# Fitting a minibinder to a bacterial OmpA-like domain

The starting design is a helical minibinder of 94 residues that rests mainly through its second and third helices against its target, a bacterial OmpA-like domain-containing protein.

Target sequence: MNDNPSMKIEIGGHTDNVGSKEYNQTLSTNRAKSVYDYLISQGISKYRLAYKGYDFSVPVADNGTDEGRAQNRRTEFKVISIN

Starting design: MTYKELFKETVEKYANILSKYESKKEFKKKVKEFVKVLGVDEEDIDSYDSLYAFMMMTMLLLMMKLKLFDKETQKEIKEAEKEAFKKLEELKNQ

Predicted starting complex, target first:
Amino acid sequence: MNDNPSMKIEIGGHTDNVGSKEYNQTLSTNRAKSVYDYLISQGISKYRLAYKGYDFSVPVADNGTDEGRAQNRRTEFKVISIN
Amino acid sequence: MTYKELFKETVEKYANILSKYESKKEFKKKVKEFVKVLGVDEEDIDSYDSLYAFMMMTMLLLMMKLKLFDKETQKEIKEAEKEAFKKLEELKNQ
């Protein structure tokens, strides 16, 4: 039995604030889906994975600087269930 | 220690542990693939979030194959994962 067979992971896509919210919603969703699809192609059960685009609504750095925008353009893994 | 330095240390440690099963060159090629899928260049693994994503992706893929490795290698993988995540959290708090 593999370790953590009940763990569920959300793959979250995030953008900086350049462009419309609608554009960034699509972009962030597609980036998260790309990681999701890759993991499934490698044999990870789809029932252990979810994906979601967050557009620019959850920044981790200042969108007013090039450095901050680069940090905001990211993919996050979040544990959403252990059972 | 920096996030980029921890990334390099972690990659090298996994490469050593897995060397019975695949060459270090083959493993490092997979690492480049992982980073590309995550949307970052290896030279841009320099933040908590990018390194956490890399470590989680690597953990998921290694845990899927865990029972294909001998028991000593299984133990080394688990210890390396625990150490890597611990160091990552220590860096975040500095």

All structures and binding effects described here are computed predictions, not laboratory measurements.

On binder helix 2, Glu33, Phe34 and Val37 gather around target Tyr38, while Leu38 reaches target Val35, Thr75 and Phe77. On binder helix 3, Ala53, Met56, Met57 and Leu60 meet target Phe77, and Leu61 and Met64 lie against target Gln42 and Ile44. Binder Asp49 touches target Arg74, and binder Lys78 forms a salt bridge with target Asp3.

Each candidate mutates the working design, meaning the best binder so far, and is compared with it.

## Val37→Ile/Leu38→Pro

Q: What does Val37→Ile/Leu38→Pro do in helix 2?

A: The pair is predicted to be severely damaging. Both original residues touch target Val35, whereas the candidate cannot be placed reliably. Proline lacks a backbone amide hydrogen and may disrupt the helix, though its effect is not isolated.

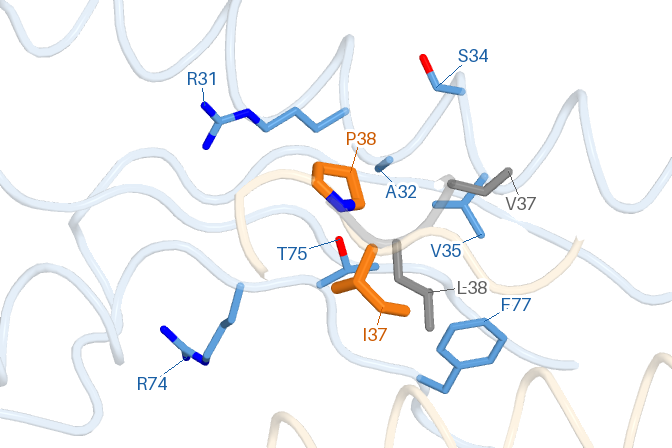
Val37→Ile/Leu38→Pro laid onto the earlier pose near target Val35, Thr75 and Phe77, with old side chains gray, new ones orange and target residues blue. Here and below, any dashes link polar atoms that lie close in one sampled model; the text counts only contacts that most of the models share.

## Val37→Ala

Q: How does the smaller side chain of Val37→Ala fare?

A: Predicted affinity decreases. Valine touches both Val35 and Tyr38 on a target helix, but alanine reaches only Tyr38. The lost hydrophobic coverage probably accounts for the cost.

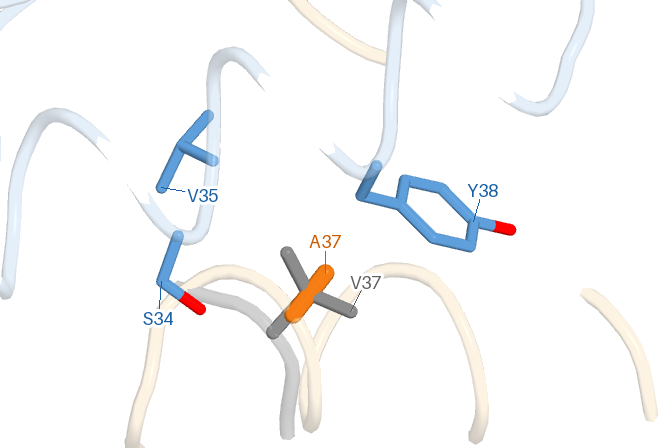
Val37→Ala beside target Ser34, Val35 and Tyr38.

## Met57→Phe/Leu60→Met

Q: What follows from Met57→Phe/Leu60→Met in helix 3?

A: The calculation disfavors it. Both positions keep their partners, with Phe57 adding target Val35 and Met60 adding target Ile44. However, binder Phe34 leaves target Tyr38, binder Leu61 leaves target Ile44, and the Lys78 salt bridge disappears. Reshaping the center may spoil the surrounding fit.

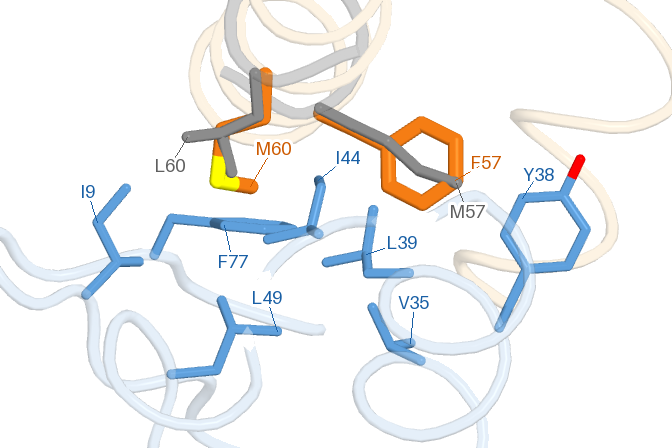
Met57→Phe/Leu60→Met among target Ile9, Val35, Tyr38, Leu39, Ile44 and Phe77.

## Val40→Tyr

Q: What happens with Val40→Tyr, in the loop after helix 2?

A: This mutation is predicted to be advantageous and enters the working design. Valine has no stable target contact, while tyrosine hydrogen-bonds to the backbone of target Thr75. Its greater reach and polar tip plausibly suit this strand. The gain comes despite binder Met57 losing target Phe77, binder Leu61 losing target Ile44, and the Lys78 salt bridge breaking.

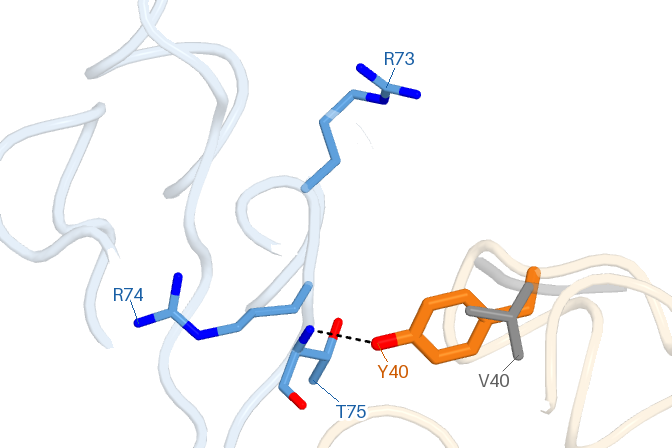
Val40→Tyr near target Arg73, Arg74 and Thr75.

## Tyr40→Met/Tyr52→Phe

Q: How does Tyr40→Met/Tyr52→Phe, spanning that loop and helix 3, compare?

A: Predicted affinity decreases sharply. Met40 cannot replace the hydrogen bond to target Thr75, and position 52 only grazes target Phe77 with either ring. New contacts from binder Met57 to target Phe77 and binder Met59 to target Met1 do not compensate. Losing Tyr40 is a plausible cause, but either mutation could contribute.

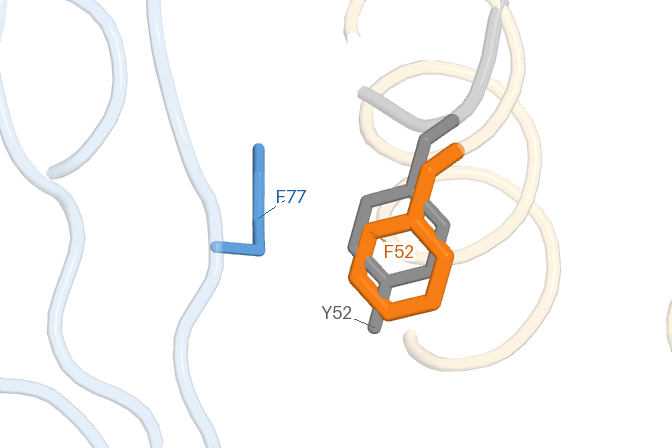
Tyr52→Phe beside target Phe77.

## Tyr40→Trp/Met57→Tyr

Q: What is the effect of the larger side chains in Tyr40→Trp/Met57→Tyr?

A: They are strongly disfavored by the calculation. In the working design, Tyr40 bonds to target Thr75 and Met57 nestles against target Tyr38 and Leu39. The candidate has no dependable binding arrangement, perhaps because one or both rigid rings crowd these sites.

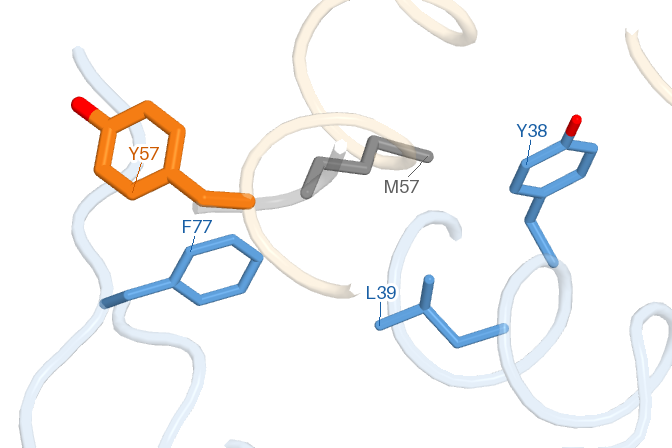
Met57→Tyr near target Tyr38, Leu39 and Phe77.

## Leu60→Phe

Q: What does Leu60→Phe do in helix 3?

A: It is predicted to be highly damaging. Leucine rests on target Phe77, whereas phenylalanine contacts target Ile9 and Ile44 instead. Both side chains are hydrophobic, which suggests that shape matters here as well.

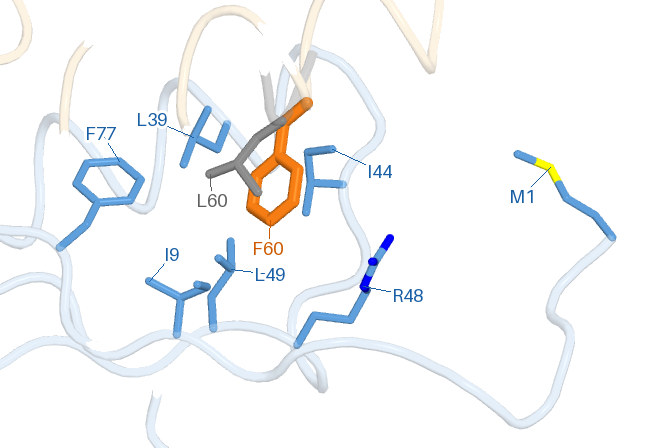
Leu60→Phe with surrounding target residues, including Ile9, Ile44 and Phe77.

## Tyr52→Ile

Q: How does the design respond to Tyr52→Ile in the same helix?

A: Predicted affinity decreases greatly, and no reliable placement emerges. Tyr52 only brushes target Phe77, so its interface contacts do not explain the loss. The ring might instead support the binder's own fold.

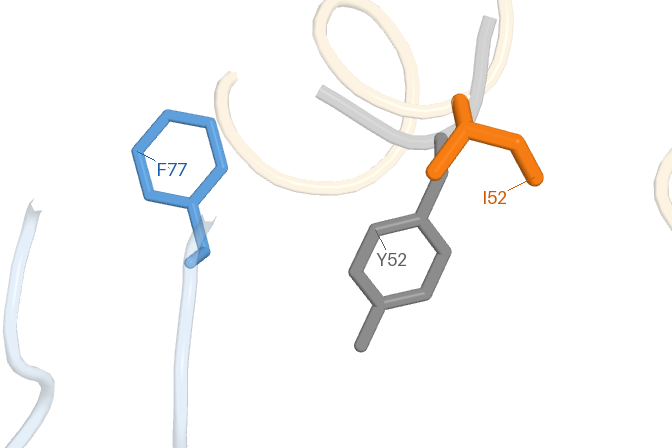
Tyr52→Ile next to target Phe77.

## Ala53→Arg

Q: What about Ala53→Arg, one position along?

A: The calculation strongly disfavors this candidate. Alanine's methyl group sits against target Phe77, and with arginine the docking becomes uncertain. A long, charged side chain probably fits poorly so close to that ring.

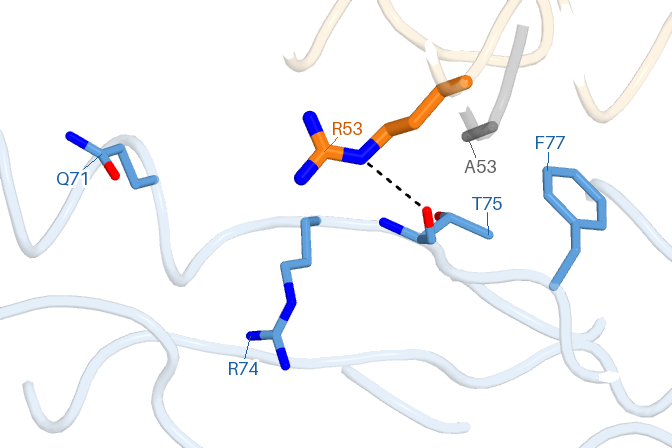
Ala53→Arg near target Gln71, Arg74, Thr75 and Phe77.

## Tyr40→Phe/Leu61→Lys

Q: What comes of Tyr40→Phe/Leu61→Lys, in the loop and helix 3?

A: The combination is predicted to be very damaging, leaving no trustworthy pose. Phenylalanine lacks the hydroxyl that tyrosine can offer target Thr75, while lysine puts a charge where leucine meets target Leu39 and Gln42. Either change could be responsible.

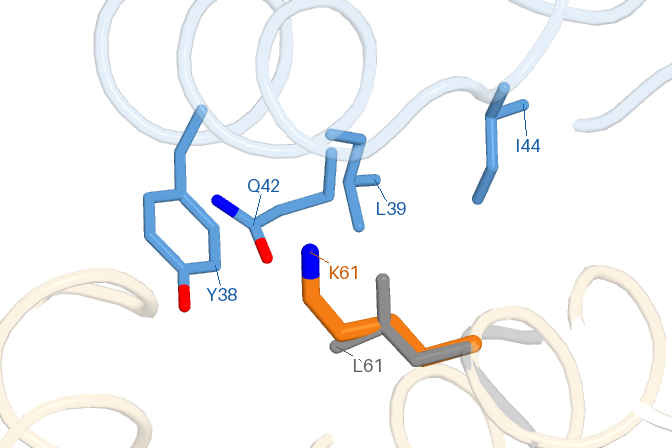
Leu61→Lys laid onto the earlier pose beside target Tyr38, Leu39, Gln42 and Ile44.

## Glu33→Val/Met56→Ile

Q: How does Glu33→Val/Met56→Ile, across helices 2 and 3, turn out?

A: Predicted affinity decreases. Val33 still touches target Tyr38 but loses glutamate's hydrogen bond to it, and Ile56 keeps the contact with target Phe77. Both new residues branch close to the backbone, which helices tend to disfavor, so the missing bond need not be the cause.

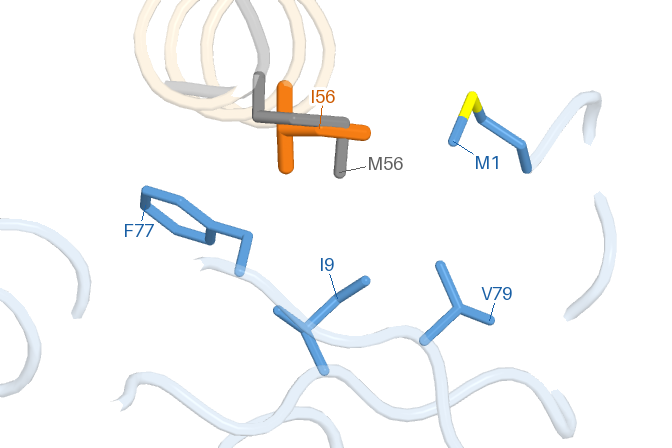
Met56→Ile among target Met1, Ile9, Phe77 and Val79.

## Val37→Met/Met57→Gln

Q: What does the calculation make of Val37→Met/Met57→Gln in those same helices?

A: It disfavors the pair heavily. Both original side chains lie against target Tyr38, and the candidate finds no convincing position. Glutamine brings a polar amide to a hydrophobic patch that includes target Leu39, and methionine may be too long for valine's place. Their effects cannot be separated.

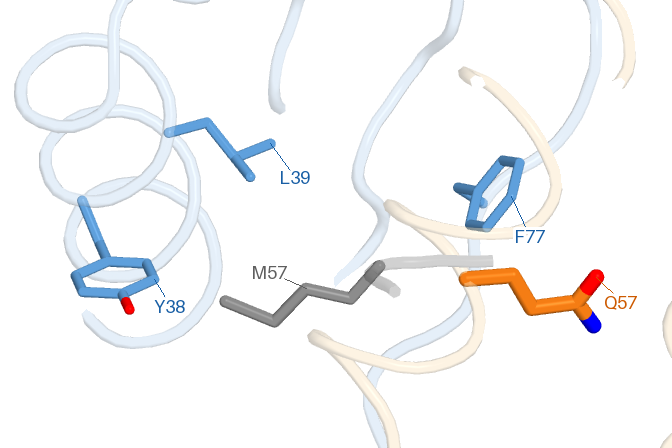
Met57→Gln beside target Tyr38, Leu39 and Phe77.

## Thr2→Asn/Ser47→Asn

Q: What results from the two loop mutations Thr2→Asn/Ser47→Asn?

A: Predicted affinity increases, and both join the working design. Position 2 has no lasting target contact before or after, while Asn47 gains only a glancing touch on target Gln71. These contacts do not clearly explain the improvement.

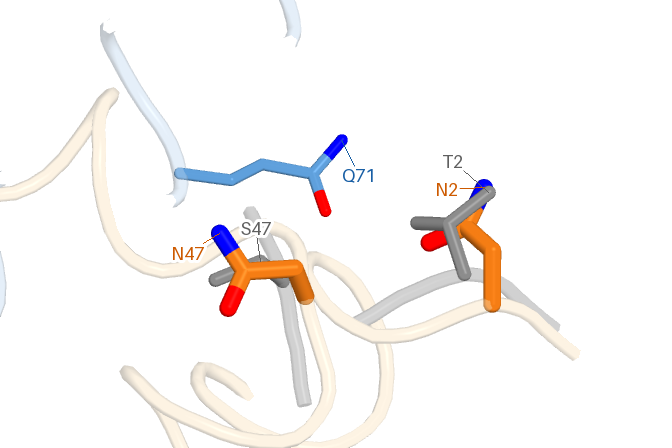
Thr2→Asn/Ser47→Asn, shown with target Gln71.

## Asp49→Gln/Met56→Phe

Q: How does Asp49→Gln/Met56→Phe in helix 3 fare?

A: The pair is favored by the calculation and is carried forward. Asp49 sits near the similarly negative target Glu76. Neutral glutamine removes that pairing, keeps target Arg74 and adds target Val60. Phe56 retains target Phe77 and also reaches target Ile9.

Reduced repulsion and broader hydrophobic contact could both help, though neither is tested alone. Elsewhere, binder Asn47 settles against target Gln71, binder Ala53 leaves target Phe77, and binder Tyr40 loses both its contact with target Arg74 and its bond to target Thr75.

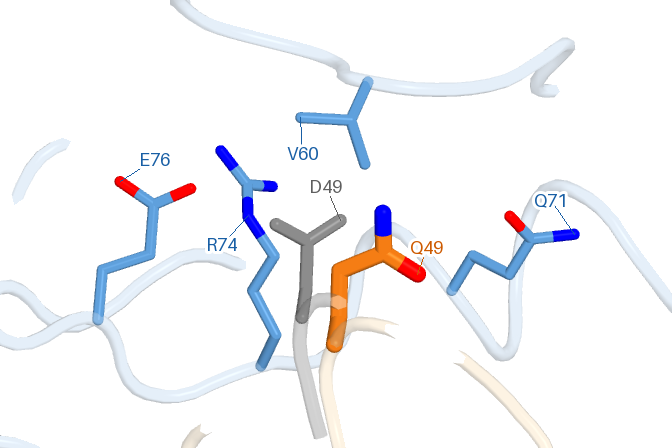
Asp49→Gln among target Val60, Gln71, Arg74 and Glu76.

## Glu33→Tyr

Q: What does Glu33→Tyr do in helix 2?

A: It is predicted to be tolerated, with no clear gain, so the working design keeps Glu33. Tyrosine lies against target Tyr38 without glutamate's hydrogen bond. Binder Tyr40 regains its bond to target Thr75 and binder Leu61 reaches target Tyr38, which may balance the loss.

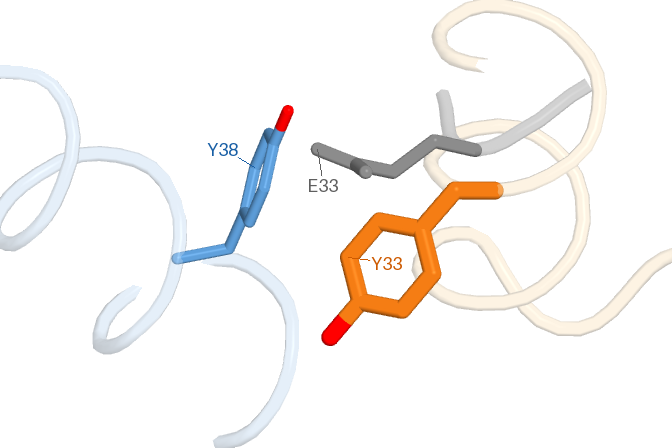
Glu33→Tyr beside target Tyr38.

## Met64→Leu

Q: How does Met64→Leu, late in helix 3, compare?

A: Predicted affinity is about unchanged, and Met64 stays. Leucine covers the same target residues, Gln42, Gly43 and Ile44, suggesting that either hydrophobic chain serves. Binder Met57 gains target Val35 and binder Leu61 gains target Tyr38, while binder Glu33 loses its hydrogen bond.

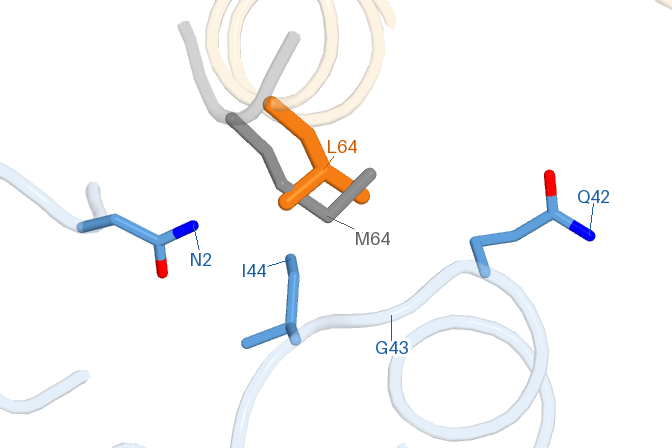
Met64→Leu near target Asn2, Gln42, Gly43 and Ile44.

## Gln49→Leu/Tyr52→Glu

Q: What happens with Gln49→Leu/Tyr52→Glu in helix 3?

A: This candidate is predicted to be severely damaging. Leucine loses glutamine's contacts with target Val60 and Arg74, the binder shifts, and its Asn47 leaves target Gln71. Position 52 has no consistent target contact in either form, so any effect of glutamate is probably indirect.

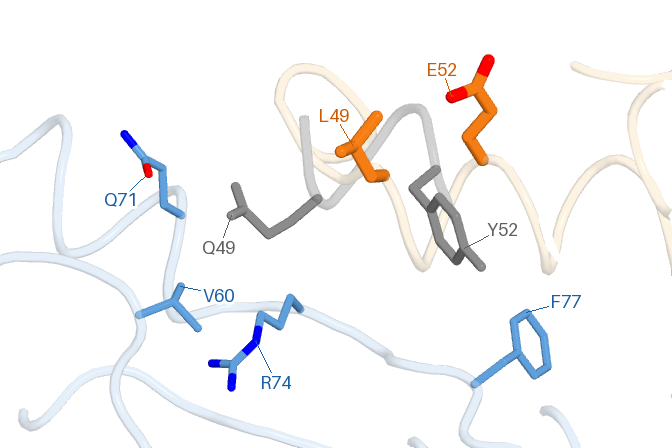
Gln49→Leu/Tyr52→Glu with target Val60, Gln71, Arg74 and Phe77.

## The resulting design and what the target wants

The best design overall carries Thr2→Asn/Val40→Tyr/Ser47→Asn/Asp49→Gln/Met56→Phe. The calculation favors it strongly over the start and predicts its interface with confidence.

Final design: MNYKELFKETVEKYANILSKYESKKEFKKKVKEFVKVLGYDEEDIDNYQSLYAFMFMTMLLLMMKLKLFDKETQKEIKEAEKEAFKKLEELKNQ

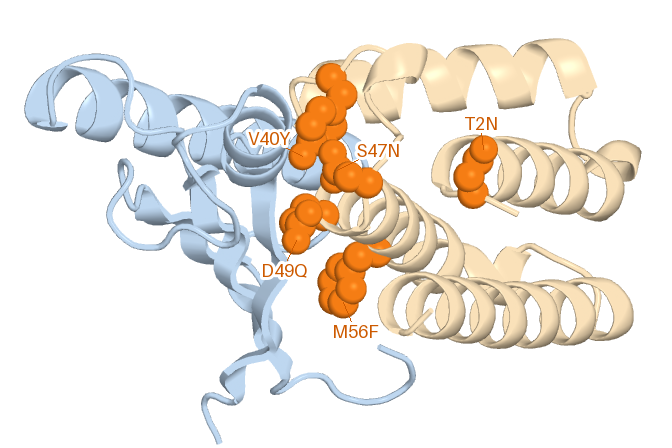
The whole final complex, with the target pale blue, the binder pale orange and side chains that differ from the start as orange spheres.

The predictions favor a closely fitted hydrophobic face. Binder Phe34, Val37 and Met57 cover target Tyr38, while binder Leu38, Phe56, Met57 and Leu60 surround target Phe77, with Phe56 and Leu60 also reaching target Ile9. Binder Leu61 and Met64 extend this face to target Gln42 and its neighbors, and leucine does about as well at position 64.

Polar contacts complete the modelled interface. Binder Leu38 makes backbone hydrogen bonds with target Arg31 and Thr75, and binder Glu33 bonds to target Tyr38, although tyrosine is tolerated in its place. The favored combinations put neutral amides at binder positions 47 and 49, near target Gln71 and Arg74. The predictions also favor keeping binder Tyr40 and Tyr52, even though neither holds a steady target contact in the final complex.

The calculation argues against shrinking binder Val37, putting a long charged residue at 53, an aromatic ring at 60 or isoleucine at 52. Proline at 38, rings or glutamine at 57 and lysine at 61 also appear in disfavored candidates, but only alongside other mutations, so those warnings are less certain.